Biochemist: A phenylalanine sits on one of the target's helices, amid charged neighbours. The protein is a DUF6894 domain-containing protein from Mesorhizobium, possibly just one domain, and the binder is a nanobody.

Target: MLRFHFDLAYGGDVYHDAMGTALPDVKKAKDRAFEIVSKLVEKKCQDIACTVRDANGKRLMQITVDGDQTQIGTLPNRAR

Starting nanobody: QVQLVESGGGVVQPGRSLRLSCAASGSLNNILIMGWYRQAPGKQRELVASIKVITRKINYADSVKGRFTISRDNSKNTMYLQMNSLKPEDTAVYYCYALKYDTTYGPDDGEYDYWGQGTQVTVSS

Predicted structure:
């Protein structure tokens, strides 16, 4: 089991995941990020971002939804 | 991996209808886009209709708006293209398409395209 953190932003609010979640591997963490985002879209949340970090704080994936546009990638922390 | 199999193509007269089906199988998690492309003889492959799966946004090529309808069933393993008021310019091979975000561990993560083998649609008198 590895520890992963899922930072969320939606509706102009931000939610830092300090505790994290134990998951078997990086694949499961990335798949969970898609599940989280899909649930937020179902709840009609706007301006969604979900950032997956490992136990060392490394960003592994970010999913953003803005209107009808979805983007997936690894974004540099504090870049520009 | 994703496998896509189209069916429902054929020869029809102008003004008639056809319904294409696309059966998807394999690893179907994290599909970002599903859609239909077509390629007429001597032309480049062009988008006909697509669904952005997360946001459910549907897009159509201008040439088919109001005549074609893309949909998915409740299982989300089968996609359809209802083609009404068919015209000779709709004659083409129609391809099912999927864009998947593969979450395989390591450098192979990313977006991958999957295509069916195509089904022929011919509209002629």
């Amino acid at each position: 089991m590895l520890r992963f953190h899922f930072d969320l932003a939606y509706g102009g609010d931000v939610y830092h995941d300090a505790m994290g979640t134990a998951l078997p591997d990086v694949k499961k963490a990335k798949d969970r990020a898609f599940e989280i985002v899909s649930k937020l879209v179902e709840k009609k949340c706007q301006d969604i971002a979900c950032t997956v970090r490992d136990a060392n704080g490394k960003r592994l994936m970010q999913i953003t939804v803005d209107g009808d546009q979805t983007q997936i990638g690894t974004l540099p922390n504090r870049a520009r | 991996q994703v496998q896509l199999v189209e069916s429902g193509g054929g020869v029809v007269q102008p003004g008639r209808s056809l319904r294409l089906s696309c059966a998807a199988s394999g690893s179907l998690n994290n599909i970002l886009i599903m859609g239909w492309y077509r390629q007429a003889p001597g032309k480049q492959r062009e988008l006909v209709a697509s669904i952005k799966v997360i946001t459910r946004k549907i897009n159509y090529a201008d040439s088919v708006k109001g005549r074609f309808t893309i949909s998915r069933d409740n299982s989300k393993n089968t996609m359809y293209l209802q083609m009404n008021s068919l015209k000779p310019e709709d004659t083409a091979v129609y391809y099912c398409y999927a864009l998947k975000y593969d979450t395989t561990y390591g450098p192979d993560d990313g977006e991958y395209d999957y295509w069916g083998q195509g089904t022929q649609v011919t509209v002629s008198s």

Structural biologist: All structures and binding outcomes here are computed, not measured. Numbering runs sequentially along each chain, without an antibody scheme.

Biochemist: What do N29K in the binder's CDR1 and K57R in CDR2 do?

Structural biologist: They are predicted to be neutral. Neither the start nor this variant settles into a reliable pose, and the start remains the baseline.

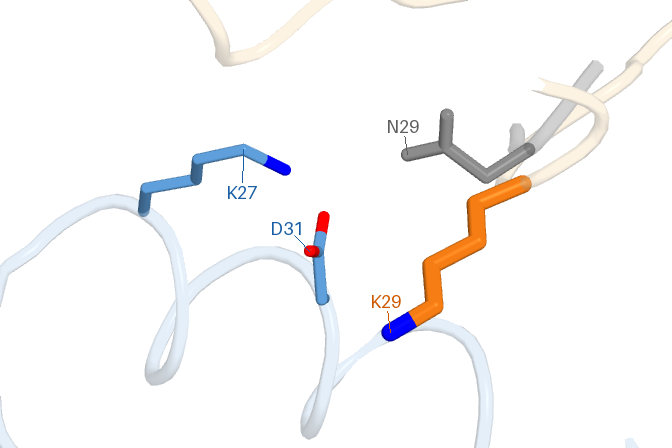
N29K near target Lys27 and Asp31, with old side chains gray, new ones orange and target residues blue. Only one of the repeated predictions is pictured each time, with dashes for its possible hydrogen bonds; the text goes by what most predictions agree on, which may be fewer bonds.

Biochemist: And I54Y in CDR2 with Y101R in CDR3?

Structural biologist: That is expected to hurt. The placement stays uncertain, so contacts cannot explain why.

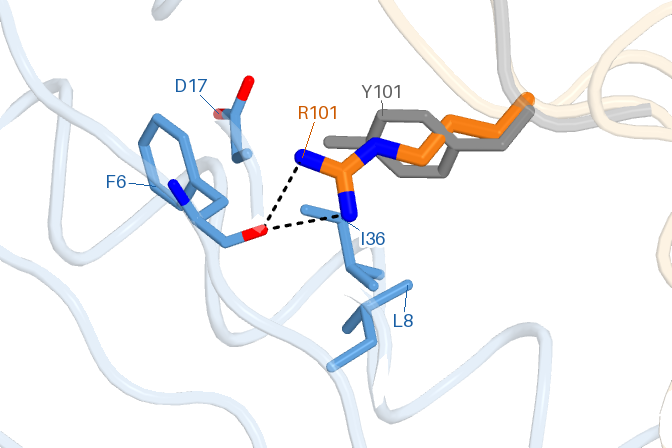
Y101R near target Phe6, Leu8, Asp17 and Ile36, with the old binder laid onto the new pose.

Biochemist: What about K52Q in CDR2 and Y105D in CDR3?

Structural biologist: The predicted effect is strongly positive, making this the baseline. A credible pose appears, with binder Gln52 grazing target Asp68. Binder Asp105 lies against target Asp25, despite their like charges, and hydrogen-bonds to the backbone of Val26 and Lys27. Aspartate suits the exposed backbone amides at a helix's start, which may explain the gain, though neither change is isolated.

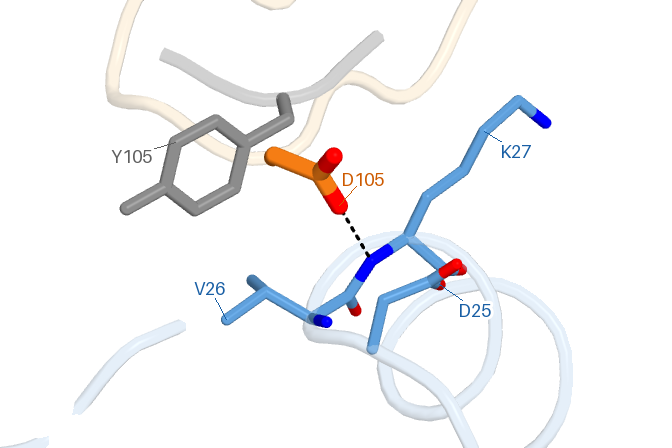
Y105D beside target Asp25, Val26 and Lys27.

Biochemist: How do P107Y and D109W, both in CDR3, fare?

Structural biologist: They are predicted to be highly deleterious. Binder Pro107 has no lasting contact, but Asp109 rests against target Lys30 and Thr74, forming a salt bridge with the lysine. Tryptophan cannot supply that charge, and the pose becomes unreliable.

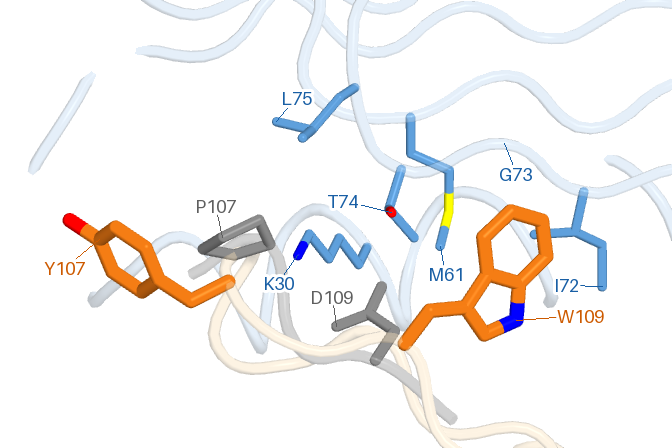
D109W and P107Y laid onto the earlier pose, near target Lys30, Met61 and Thr74.

Biochemist: Take I54V and R56G in CDR2.

Structural biologist: Expect them to hurt badly. Binder Ile54 packs against target Phe34, whereas the shorter valine only brushes Ser38 and Val41. Glycine also gives up Arg56's light touch on target Glu42. Lost hydrophobic packing is a plausible cause.

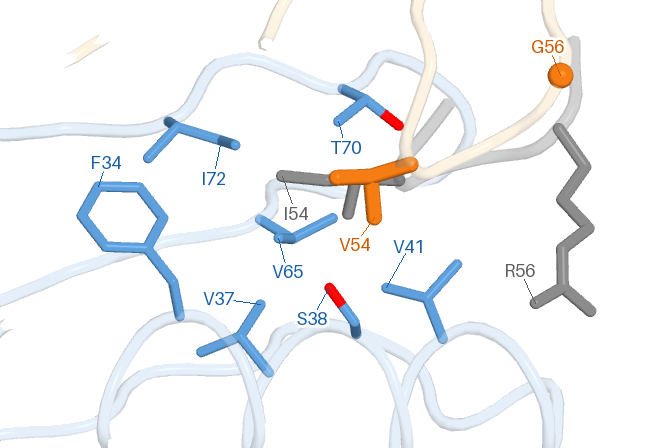
I54V and R56G near target Phe34, Ser38 and Val41.

Biochemist: Suppose D109W comes with P107I instead?

Structural biologist: The predicted effect is again strongly negative, with no dependable pose. Losing the salt bridge to target Lys30 is a common suspect, but both trials also remove a proline that may shape the loop.

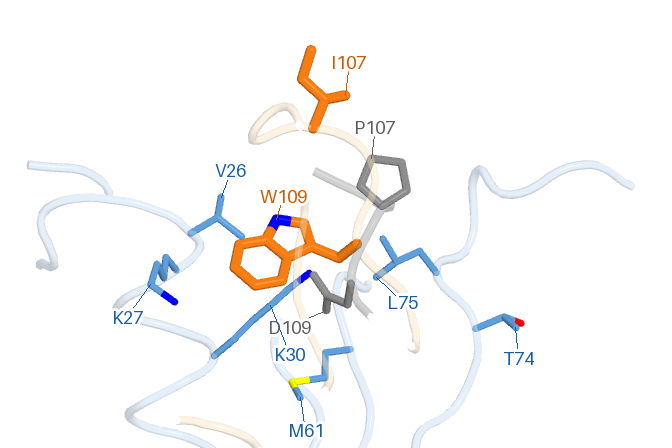
D109W and P107I near target Lys27, Lys30 and Thr74.

Biochemist: What of I31L in CDR1 and L99K in CDR3?

Structural biologist: They are predicted to be beneficial, and both join the baseline. Neither position steadily touches the target before or after, so contacts leave the gain unexplained.

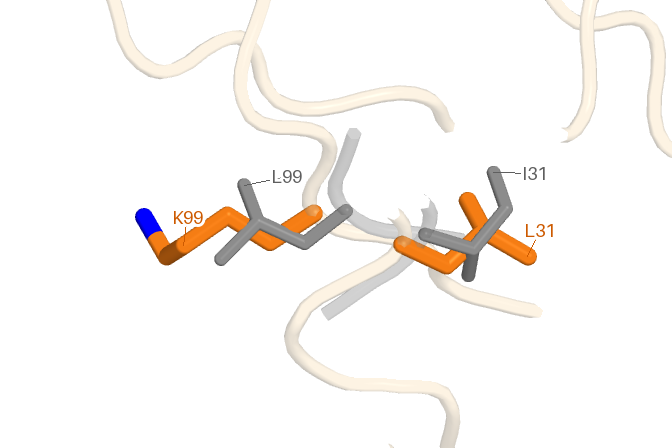
L99K and I31L, with no target residue close enough to draw.

Biochemist: And Y101F with D105Y in CDR3?

Structural biologist: These are expected to hurt greatly. Binder Phe101 keeps the tyrosine's packing on target Phe34, Met61 and Ile72, adding Thr74. Binder Tyr105 leans on target Asp25 and Lys27 but loses the aspartate's backbone hydrogen bonds. That seems the likelier cause, although the missing hydroxyl at 101 could matter.

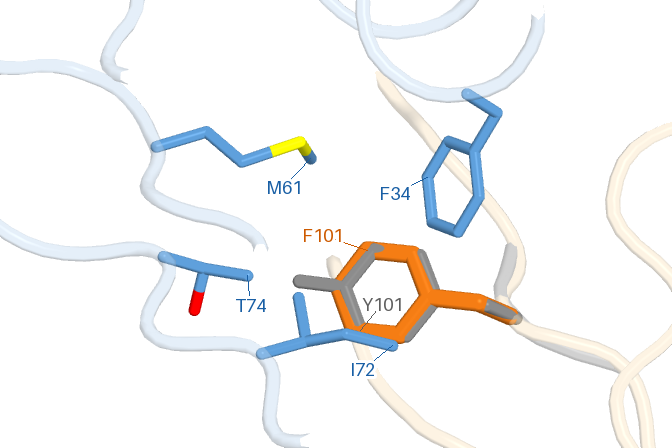
Y101F among target Phe34, Met61, Ile72 and Thr74.

Biochemist: What happens with T55K in CDR2 and Y101W?

Structural biologist: The predicted effect is sharply negative. Binder Lys55 keeps threonine's contact with target Asp68, reaches Val65 and hydrogen-bonds to Gly67's backbone. Trp101 keeps tyrosine's partners, and binder Arg56 gains packing on target Glu42. However, binder Asp105 loses its packing on target Asp25 and its bond to Val26, so the extra bulk may shift the nanobody.

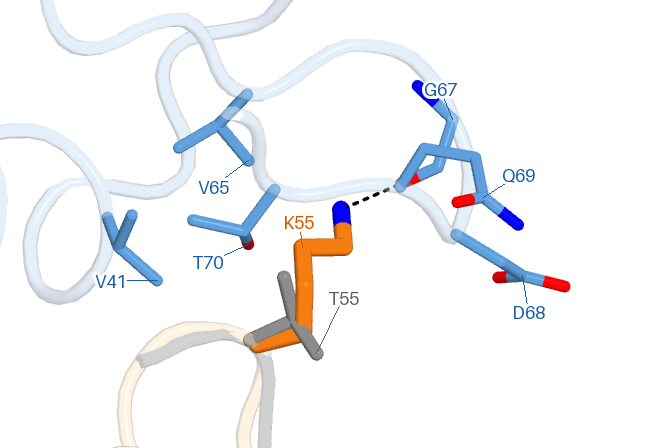
T55K near target Val65, Gly67 and Asp68.

Biochemist: How about N30G in CDR1 and T103Q in CDR3?

Structural biologist: They are predicted to be very deleterious. Binder Asn30 and Thr103 both hydrogen-bond to target Asp31. The asparagine also packs on Phe34, while the threonine bonds to Lys27 and rests on Lys30. The variant has no trustworthy pose, perhaps because glycine lacks a side chain and glutamine is too long for this polar network.

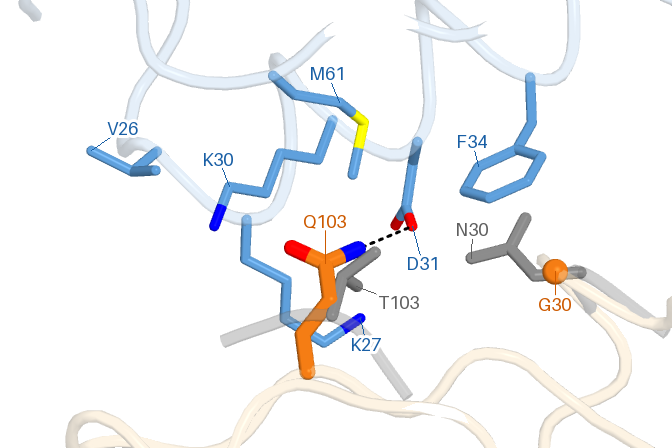
T103Q and N30G near target Lys27, Lys30, Asp31 and Phe34.

Biochemist: Consider L32W in CDR1 with T55I.

Structural biologist: That is expected to hurt considerably. Binder Trp32 packs on target Ile72 as leucine does, and Ile55 adds Val65 and Thr70 to threonine's contact with Asp68. The contacts don't explain the drop.

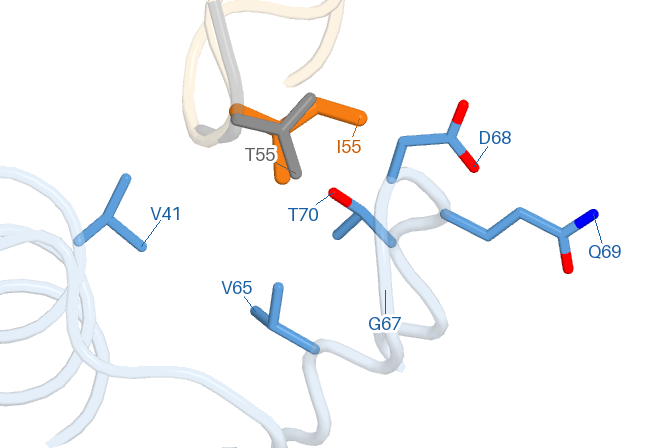
T55I near target Val65, Asp68 and Thr70.

Biochemist: And L32F with I54K?

Structural biologist: The predicted effect is heavily negative, and the placement turns uncertain. In the baseline, binder Leu32 and Ile54 cover target Ile72 and Phe34 respectively. A rigid ring may fit poorly, and lysine brings charge to a greasy patch.

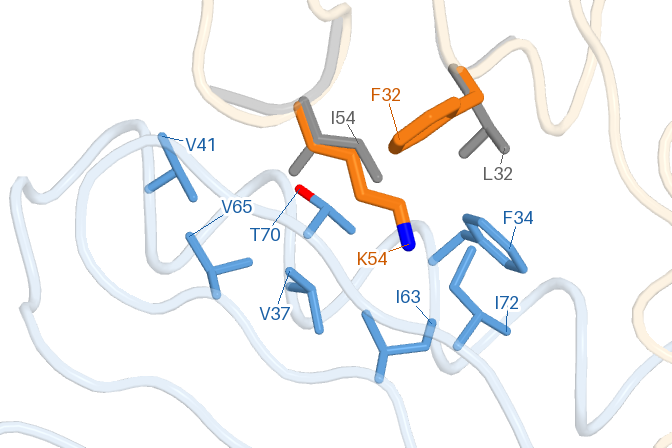
I54K and L32F laid onto the earlier pose, near target Phe34, Val41 and Ile72.

Biochemist: What do R56P in CDR2 and G106R in CDR3 give?

Structural biologist: They are predicted to be deleterious. Proline removes the salt bridge that binder Arg56 makes with target Glu42 in this baseline, which may be the cost. Arg106 keeps glycine's backbone hydrogen bond to target Lys30. New bonds from binder Gln52 and Thr55 to target Asp68's backbone apparently don't compensate.

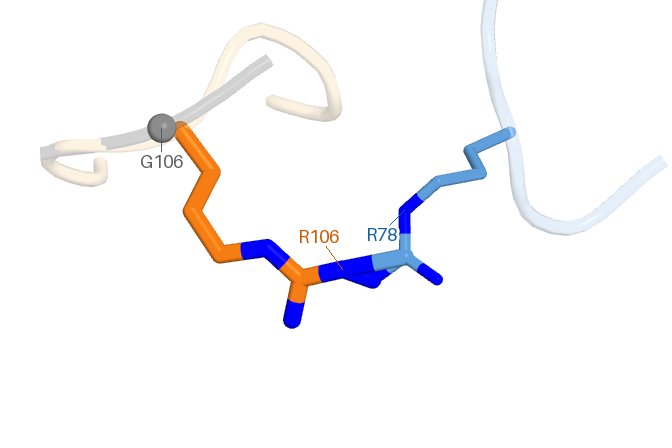
G106R near target Arg78.

Biochemist: What about T103Q paired with D109L?

Structural biologist: Expect it to hurt severely, with no convincing pose left. Binder Thr103's bonds to target Lys27 and Asp31 are at stake, and leucine cannot replace Asp109's salt bridge to Lys30. Either loss could be responsible.

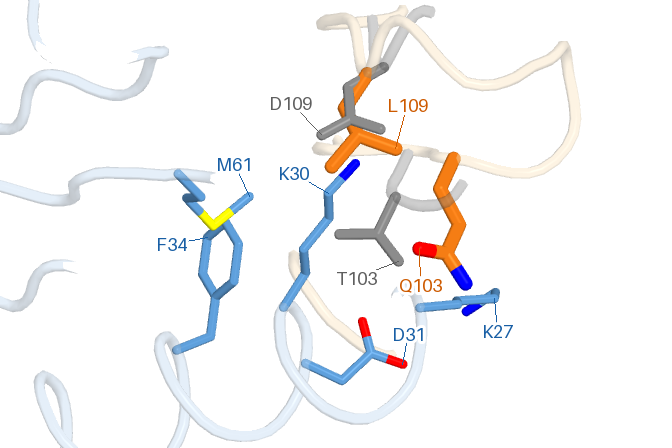
T103Q and D109L laid onto the earlier pose, near target Lys27, Lys30 and Asp31.

Biochemist: How do N29R and Y101L compare?

Structural biologist: Their predicted effect is strongly negative. Binder Asn29 only skims target Asp31, while arginine forms salt bridges with Asp31 and Glu35, and binder Leu32 gains target Phe34. But Leu101 holds Phe34 and Ile72 without reaching Met61, and binder Thr103 loses its bond to target Lys27. The new charge pairs seem not to repay those losses.

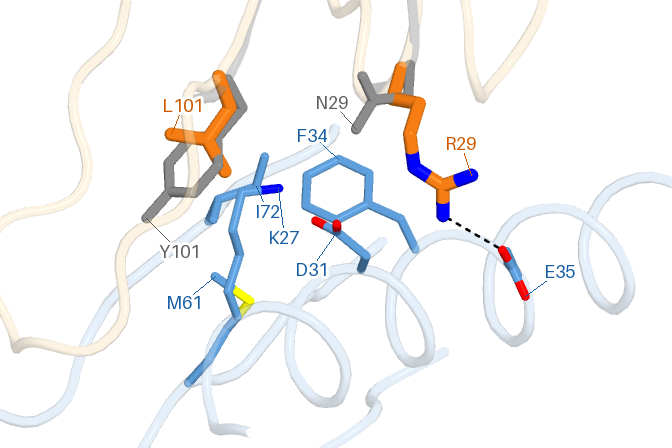
Y101L and N29R near target Asp31, Phe34, Glu35, Met61 and Ile72.

Biochemist: And T55S with G106Y?

Structural biologist: They are predicted to be highly deleterious. Binder Ser55 merely brushes target Val41, Gly67 and Asp68, where threonine packs on Asp68. Tyr106 lies against target Val26 and Lys30, but the backbone bonds from binder positions 104 and 106 to Lys30 vanish, and Asp105 leaves target Asp25. The ring may displace the loop.

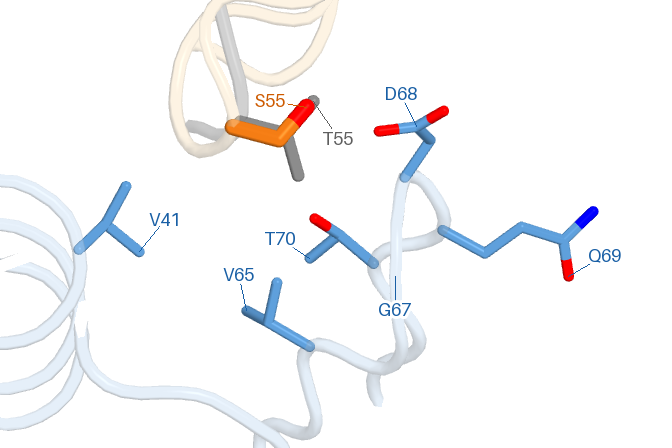
T55S near target Val41, Gly67 and Asp68.

Biochemist: What comes of R56K and Y101G?

Structural biologist: They are expected to hurt a great deal, and the pose becomes doubtful. Lysine keeps the charge that binder Arg56 offers target Glu42, so I suspect the glycine, which strips away the ring covering target Phe34, Met61 and Ile72.

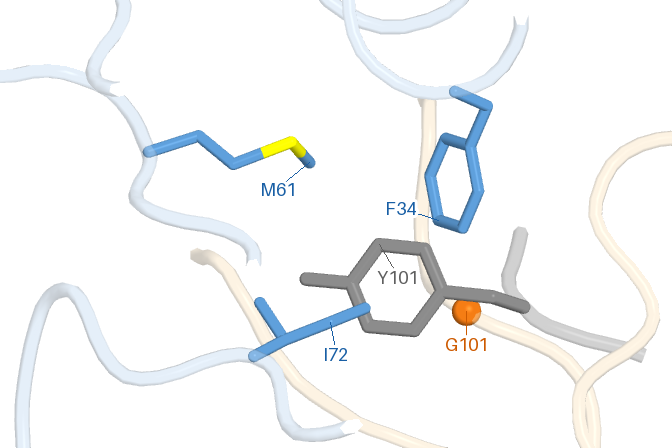
Y101G near target Phe34, Met61 and Ile72.

Biochemist: And Q52K in CDR2 with D102E in CDR3?

Structural biologist: The predicted effect is positive, and both are kept. The restored Lys52 hydrogen-bonds to the backbone of target Asp68, which glutamine only grazes. Binder position 102 has no stable contact either way. Lysine's reach may be the reason, though the pair is not separated.

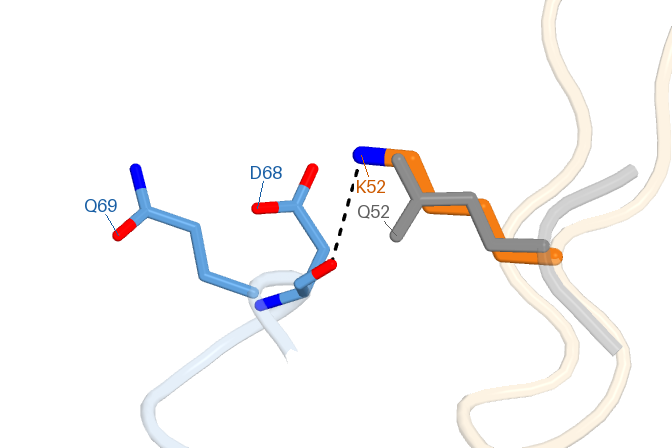
Q52K beside target Asp68 and Gln69.

Biochemist: Which design is best overall?

Structural biologist: That one, carrying I31L, L99K, D102E and Y105D. It has a confident modelled interface and is predicted to bind far better than the start.

Final nanobody: QVQLVESGGGVVQPGRSLRLSCAASGSLNNLLIMGWYRQAPGKQRELVASIKVITRKINYADSVKGRFTISRDNSKNTMYLQMNSLKPEDTAVYYCYAKKYETTDGPDDGEYDYWGQGTQVTVSS

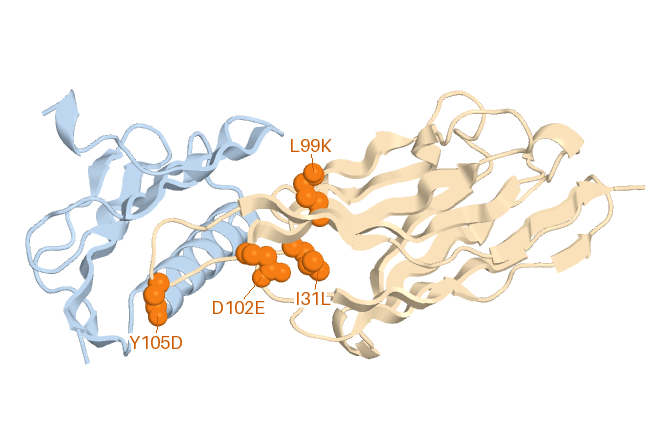
The final complex, with the target pale blue, the binder pale orange and side chains differing from the start as orange spheres.

Biochemist: So what does this target want?

Structural biologist: The predictions favor hydrophobic cover for target Phe34, Met61 and Ile72, supplied by binder Tyr101, Ile54 and Leu32. Along the charged helix, they favor short polar side chains: binder Asn30 and Thr103 for target Asp31, Asp105 for the backbone at Lys27, and Asp109 for Lys30, which the backbone of binder Thr104 and Gly106 also holds. Binder Lys52, Thr55 and Lys57 meet the target's Asp68 loop. Arg56 seems worth keeping, though its contact with target Glu42 is not steady across models.

Since changes come in pairs, individual blame is tentative. Still, the predictions argue against aromatic bulk at binder 32, 105 or 106, removing the acid at 109, lengthening 103, or replacing Tyr101, Ile54 or Thr55. They also discourage adding contacts at the expense of CDR3's hydrogen bonds.